Changes to an antibody Fv modelled against UPF0235 protein COY05_03170

The target was UPF0235 protein COY05_03170, or possibly one domain of it, from an unclassified Candidatus Peregrinibacteria bacterium.

Target sequence: MTIDKKIIKISIPSSGYLRIKVIPKSQRTEITEILDDKENGPTYKIKIAAPAEKGKANATLIKFLSKELKIQTEKISIISGKTEHLKLVKISA

Starting heavy (HC) and light (LC) variable domains: VH: QVQLQQPGTELVKPGASVKLSCKASGYTFTKYYMHWVKQRPGQGLEWIGHIKVGNDNTNYNEKFKRMATLTVDKSSSTAYMQLSSLTSEDSAVYYCARGLLPLPGAMAYWGQGTSVTVSS VL: EIQMTQTTSSLSASLGDRVTISCRASQDIRMHLNWYQQKPDGTVKLLIYYAELLGSGVPSRFSGSGSGTDYSLTISNLEQEDIATYFCQQGYELPLTFGGGTKLEIK

Structure prediction before any mutation:
């Protein structure tokens, strides 16, 4: 069985802020695309294997980013878009 | 490139209404909030309200709720603000401004403003 | 409703100076603080959002800082085109509110 999967790595900007578009209710949690936006810079599109219910998709996203970036979950904060698909996420030093 | 086009000047008689336009281009109109802001001559800025273009959901500053009505025409990518029962205190420049995502309370792009003069 | 205060209404500085403009919120606004530049012709540009992030196309000589109720805009290496009025604005809760503005002049 051939798995057609893109390998996308997150590059943390010097500002420490990531833009993330979340797709909930997915079979697995993975980064699927980088959307290039001249106005706002890159947005990472991430499928989340969690229900759309409040907090569950966000908690899964934080765990995924913690593993992907090899940082503690306490250093990852969803600053904006907690109830929206498009999120601003701060990675603390 | 994002642009918001507003007419430069409107002359209105006391007690009348005016409908101000803000034509958007260079972005997906339905994804963003459109804000409206008042500035009286030599004074600061007052937020009137905003509309989420995609679903017509509006929020108003209570100070303006009885006189301002926000609408959009998605087919022409134009936002509107109707101001009713105008008095001389309503003479001001009125800006439209597009919100930022995912922080819609930040006003990323502004129109040039429409100068409304209320006089007999 | 959250009141935003810019106690300095006008400020004079020389070309090349480092200038700091202050803004205070009547309550904690959790970094939801934006800065705008209004040129003399009335044009308005977003400079800083979320207290510290640069708006699109904004030169790096502009920076923002602060937290809680106290915020600042800094302009390093002041240039002639920086003659403008600067407004802070909170995006934390409705109604959105602005500071009274700080007019910057070159002496």

The target site comprised strand residues Tyr17, Arg19, Asn40, Ile79, Ser80, Leu86, Lys87, Leu88 and Lys90, and loop residues Ser15, Glu39, Gly81 and Glu84. The Fv met it through CDR-H3 and CDR-L2. Binder residues carry HC or LC, target residues carry no prefix, and numbering is sequential along each chain. Every structure and effect on binding here came from computation, not experiment.

The first candidate was HC Leu101→Ser + HC Pro102→Lys, in CDR-H3. The leucine had packed against Leu86 and the proline against Leu86, Lys87 and Leu88, while their backbones hydrogen-bonded to Arg19 and Ser80, respectively. The variant was predicted to hold the target much more loosely than the starting design. No reliable pose emerged; polar side chains probably suited this leucine patch poorly.

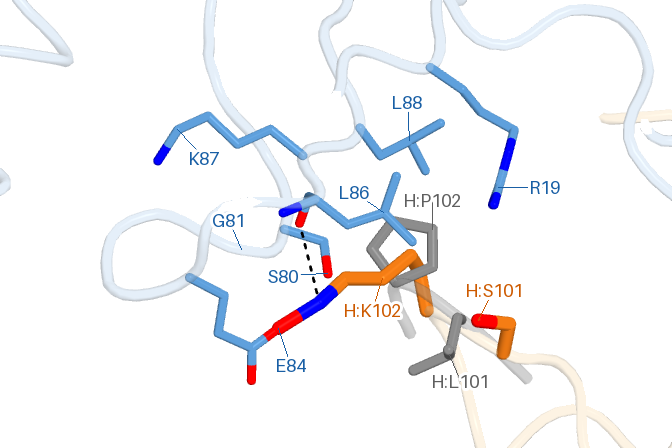
HC Leu101→Ser + HC Pro102→Lys near Arg19, Ser80, Leu86 and Leu88, with old side chains gray, new ones orange and target residues blue. Dashes in these pictures mark polar contacts in a single prediction; some don't hold up in repeat predictions, and the text doesn't count them.

Next came HC Leu100→Met + HC Tyr109→Gln + LC Tyr50→Trp. HC Leu100 had grazed Glu39 and Asn40, HC Tyr109 had rested on Glu39, and LC Tyr50, in CDR-L2, had lain against Tyr17 and Ile79. These changes would probably compromise binding. The pose was uncertain, so no single change could be blamed.

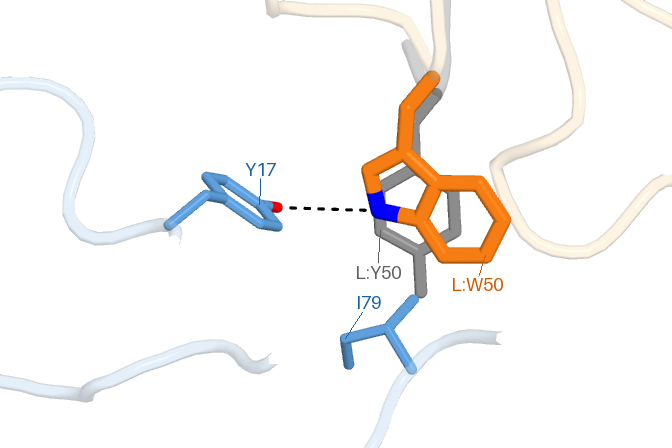
LC Tyr50→Trp beside Tyr17 and Ile79.

HC Leu100→Phe + LC Tyr50→Trp put larger rings in place of the leucine near Glu39 and the tyrosine on Tyr17 and Ile79. Predicted affinity declined sharply. There was no dependable pose, though the added bulk may have crowded the interface.

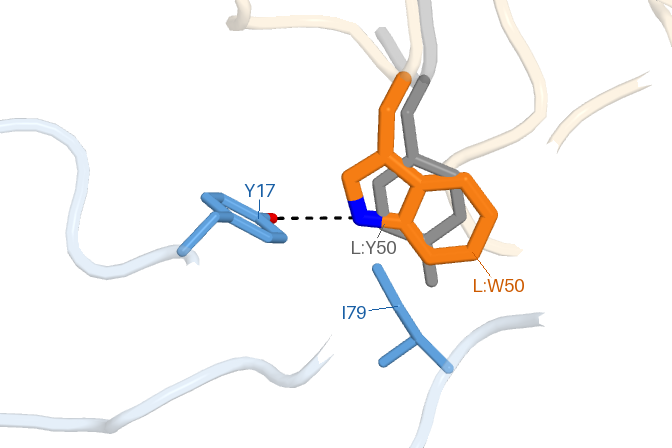
LC Tyr50→Trp with Tyr17 and Ile79.

Another candidate was LC His32→Leu + LC Tyr50→Lys + LC Leu53→His. The histidine had made no lasting contact; the other two had packed against Tyr17, the tyrosine also against Ile79. Computed affinity was greatly lowered. Without a settled pose, lost packing around Tyr17 was only a plausible cause.

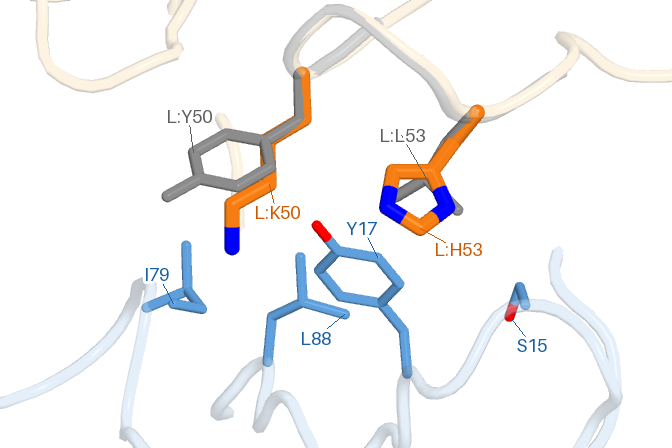
LC Tyr50→Lys + LC Leu53→His near Tyr17 and Ile79, overlaid on the earlier design's pose.

HC Leu101→Ser + HC Pro102→His + LC Leu53→Pro altered the pair on Leu86 and the leucine on Tyr17. The expected effect on affinity was strongly detrimental. The binder could not be placed reliably, perhaps because both loops lost nonpolar packing.

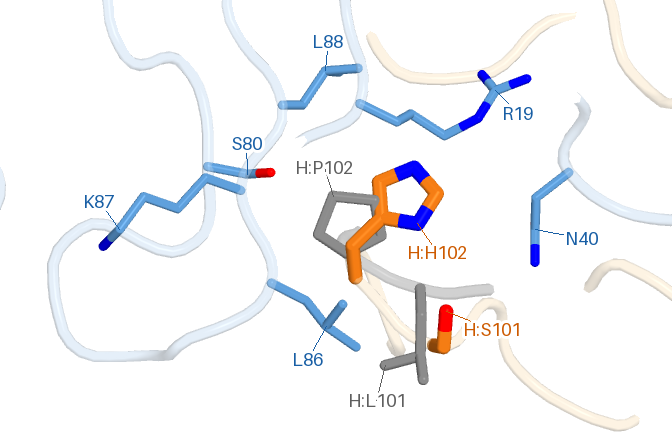
HC Leu101→Ser + HC Pro102→His near Arg19, Ser80, Leu86 and Leu88.

HC Leu100→Gly + HC Leu101→Val + HC Tyr109→Asn shrank side chains that had brushed Glu39 and Asn40, covered Leu86 and leaned on Glu39, respectively. The binder ended up binding far worse in the prediction. Its pose was unresolved; glycine may have loosened CDR-H3 while the smaller side chains gave up contact.

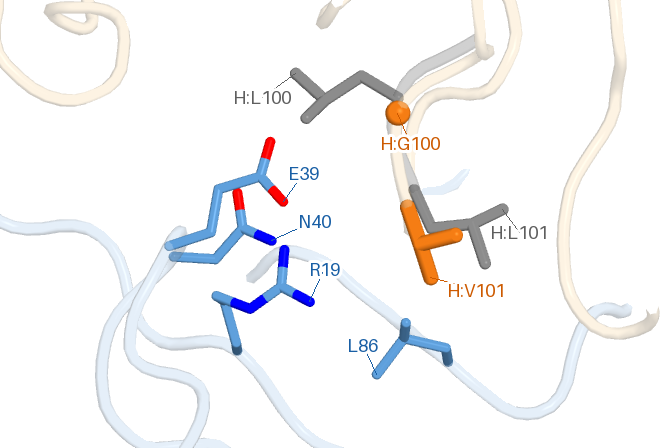
HC Leu100→Gly + HC Leu101→Val near Arg19, Glu39, Asn40 and Leu86.

In HC Asp56→Gly + HC Leu100→Lys, the CDR-H2 aspartate had lacked steady contact and the leucine had only skimmed Glu39 and Asn40. This candidate was predicted to hold the target more tightly and became the working design. HC Lys100 formed a salt bridge with Glu39 and a hydrogen bond to Asn40, while HC Gly56 stayed out of contact. An amine probably suited this acidic, polar spot better than leucine, though neither change was tested alone.

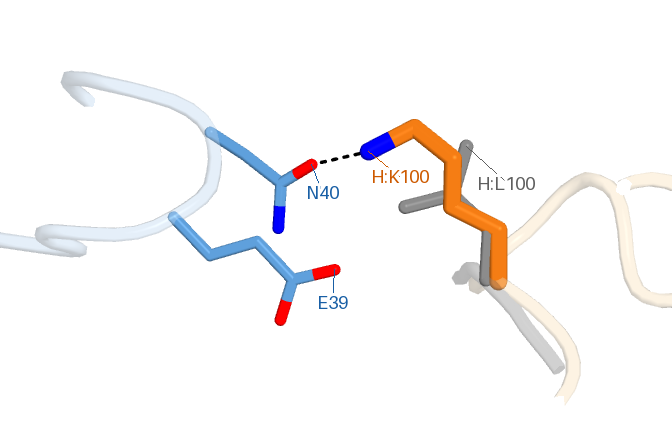
HC Leu100→Lys beside Glu39 and Asn40.

That design then received HC Arg98→Leu + HC Pro102→Arg + HC Tyr109→Leu + LC Ser56→Ala. HC Arg98 had formed a salt bridge with Glu39, which the tyrosine also touched. The proline had sat on Ser80, Leu86 and Leu88, and the serine had grazed Lys38 and Glu39. Binding would probably be severely compromised. No trustworthy pose remained, but leucine could not have kept the salt bridge.

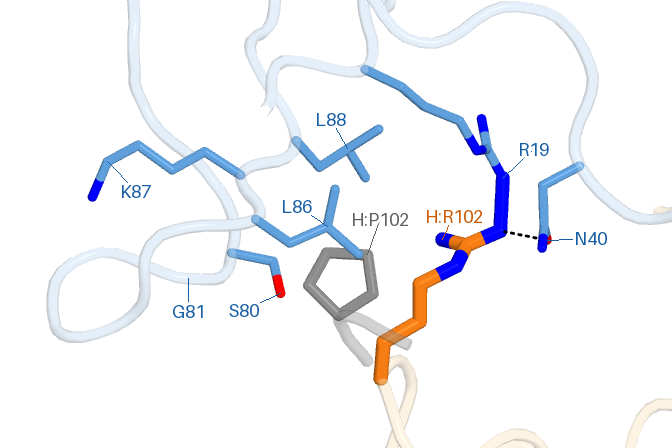
HC Pro102→Arg near Ser80, Leu86 and Leu88.

HC Arg98→Gly + HC Pro102→Ser + LC Tyr50→Phe + LC Ser56→Gly revisited the Glu39 salt bridge, the proline on the leucine patch, the ring on Tyr17 and Ile79, and the serine near Lys38. Modelled affinity fell steeply. The pose was uncertain; losing the arginine's charge and the proline's rigidity seemed likelier causes than losing a hydroxyl.

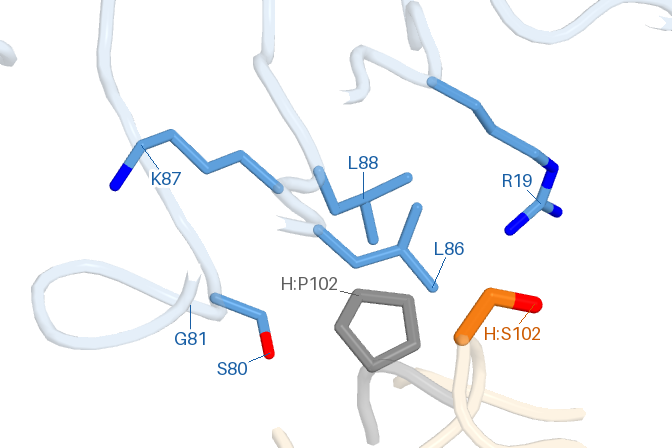
HC Pro102→Ser near Ser80, Leu86 and Leu88.

The next candidate was HC Lys52→Arg + HC Leu101→Pro + LC Leu33→Val + LC Tyr50→His. In the working design, HC Lys52 and LC Leu33 had no steady contacts, HC Leu101 kept only its backbone hydrogen bond to Arg19, and LC Tyr50 lay on Tyr17 and Ile79. Predicted affinity was raised, and all four changes were carried forward.

HC Arg52, in CDR-H2, formed a salt bridge with Glu84, and HC Pro101 packed against Leu86 while keeping the Arg19 bond. LC His50 retained the tyrosine's partners, and LC Val33 made no steady contact. Arginine's broad charged tip and a stiffer CDR-H3 may both have helped, but the credit could not be divided.

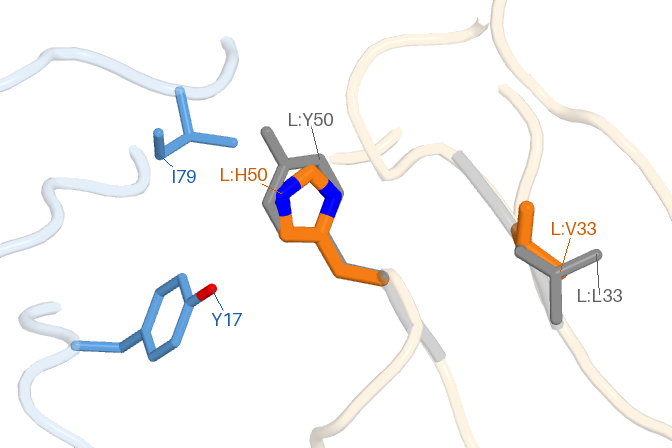
LC Tyr50→His + LC Leu33→Val, with Tyr17 and Ile79.

HC Tyr109→Asn + LC His32→Val + LC His50→Lys + LC Leu53→His followed. The old residues had, in order, rested on Glu39, brushed Ile79, packed against Tyr17 and Ile79, and touched Tyr17. The computed effect was heavily detrimental. No pose was dependable; as before, lysine and histidine may have covered Tyr17 poorly in place of a ring and a leucine.

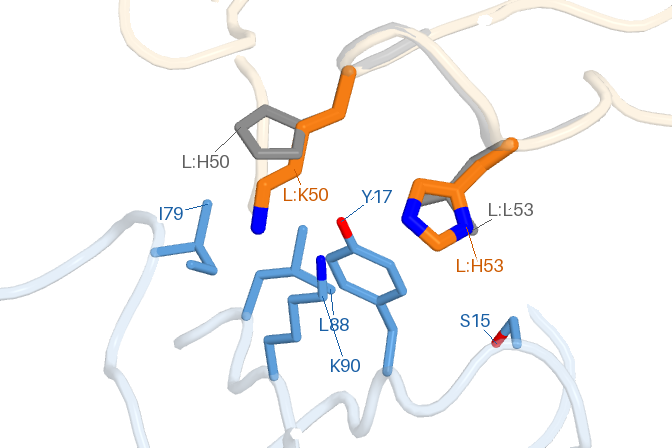
LC His50→Lys + LC Leu53→His near Tyr17 and Ile79, overlaid on the earlier design's pose.

In HC Tyr32→Gly + HC Leu103→Ile + HC Ala108→Asp + LC His32→Leu, the tyrosine had lacked steady contact and the leucine had packed against Ser80 and Leu88. The alanine had grazed Glu39, and the histidine Ile79. The binder was expected to bind far worse. Its placement was unclear, but aspartate may have repelled Glu39.

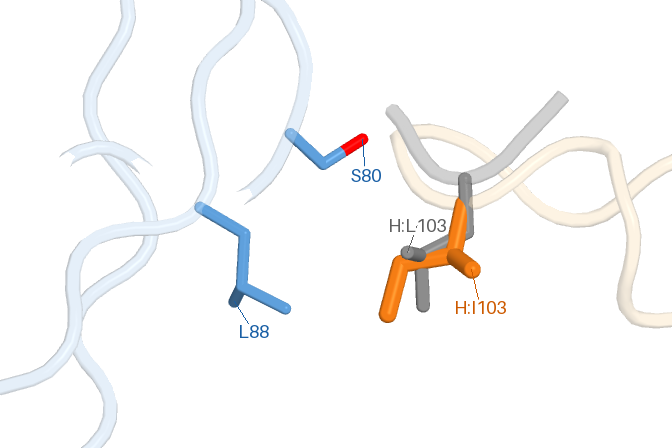
HC Leu103→Ile beside Ser80 and Leu88.

HC Pro101→Leu + HC Leu103→Lys + HC Ala108→Ser changed the proline on Arg19 and Leu86, the leucine on Ser80 and Leu88, and the alanine near Glu39. The predicted hold was much looser, and no reliable pose emerged. Leucine had been tolerated at HC 101 earlier, so a charge against Leu88 was the likelier problem.

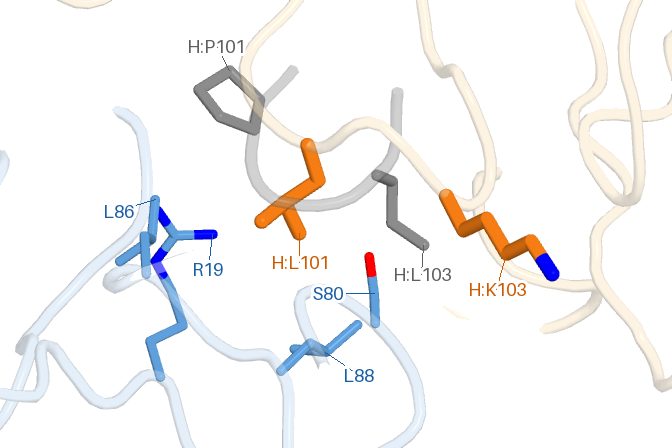
HC Pro101→Leu + HC Leu103→Lys near Arg19, Ser80, Leu86 and Leu88.

HC Tyr109→Phe + LC His50→Trp + LC Leu53→Ile replaced the ring on Glu39, the ring on Tyr17 and Ile79, and the leucine on Tyr17. Binding would probably be greatly compromised. Yet all three kept their packing partners, LC Trp50 added a hydrogen bond to Tyr17, and LC Ser56 gained one to the Lys38 backbone. The contacts did not explain the loss.

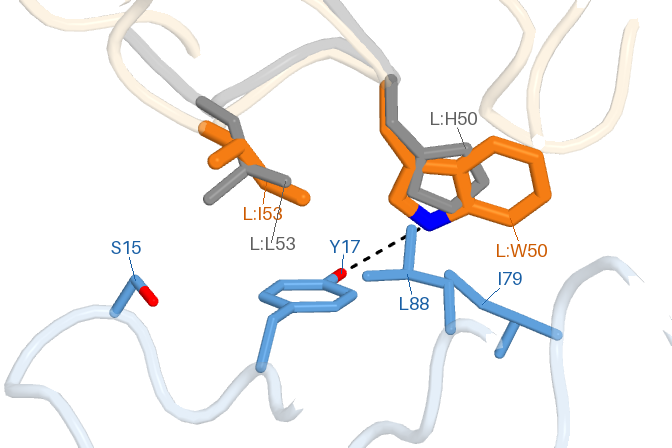
LC His50→Trp + LC Leu53→Ile near Tyr17 and Ile79.

In HC Pro104→Lys + LC Arg30→Lys + LC Tyr92→Lys, the proline had skimmed Ser80, and the CDR-L1 arginine and CDR-L3 tyrosine had made no lasting contact. Predicted affinity improved, and the changes were kept. HC Lys104 only brushed Glu84, and the other lysines had no steady partner. Attraction to Glu84 was possible, but the contacts offered little explanation.

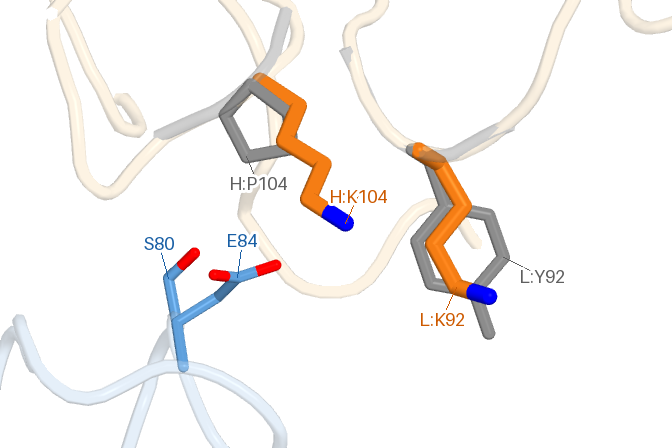
HC Pro104→Lys + LC Tyr92→Lys, with Ser80 and Glu84.

This working design was the best overall, with a confidently modelled interface and far better predicted binding than the start.

Final sequences: VH: QVQLQQPGTELVKPGASVKLSCKASGYTFTKYYMHWVKQRPGQGLEWIGHIRVGNGNTNYNEKFKRMATLTVDKSSSTAYMQLSSLTSEDSAVYYCARGKPPLKGAMAYWGQGTSVTVSS VL: EIQMTQTTSSLSASLGDRVTISCRASQDIKMHVNWYQQKPDGTVKLLIYHAELLGSGVPSRFSGSGSGTDYSLTISNLEQEDIATYFCQQGKELPLTFGGGTKLEIK

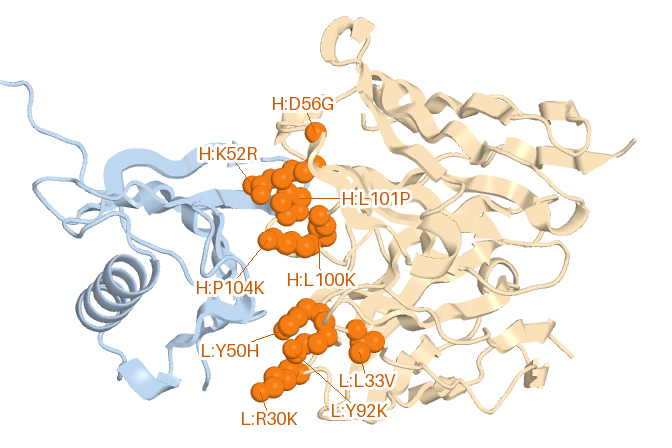
The final complex, with the target pale blue, the binder pale orange and side chains that differ from the start as orange spheres.

The predictions favored a compact, nonpolar CDR-H3 tip of HC Pro101, Pro102 and Leu103 over Leu86 and Leu88, with backbone hydrogen bonds to Arg19 and Ser80. Around it they favored positive side chains: HC Arg52 at Glu84, HC Arg98 at Glu39 alongside the ring of HC Tyr109, and HC Lys100, which finally kept its Asn40 hydrogen bond but not its salt bridge. Tyr17 was best served by histidine or tyrosine at LC 50, leucine at LC 53, and the unchanged LC Glu52, which hydrogen-bonded to it and paired with Lys90.

The predictions disfavored candidates with polar replacements at HC 101 to 103, loss of HC Arg98 or HC Tyr109, acid near Glu39, or tryptophan or lysine at LC 50. Because every change came in combination, these preferences remained inferences for any single position.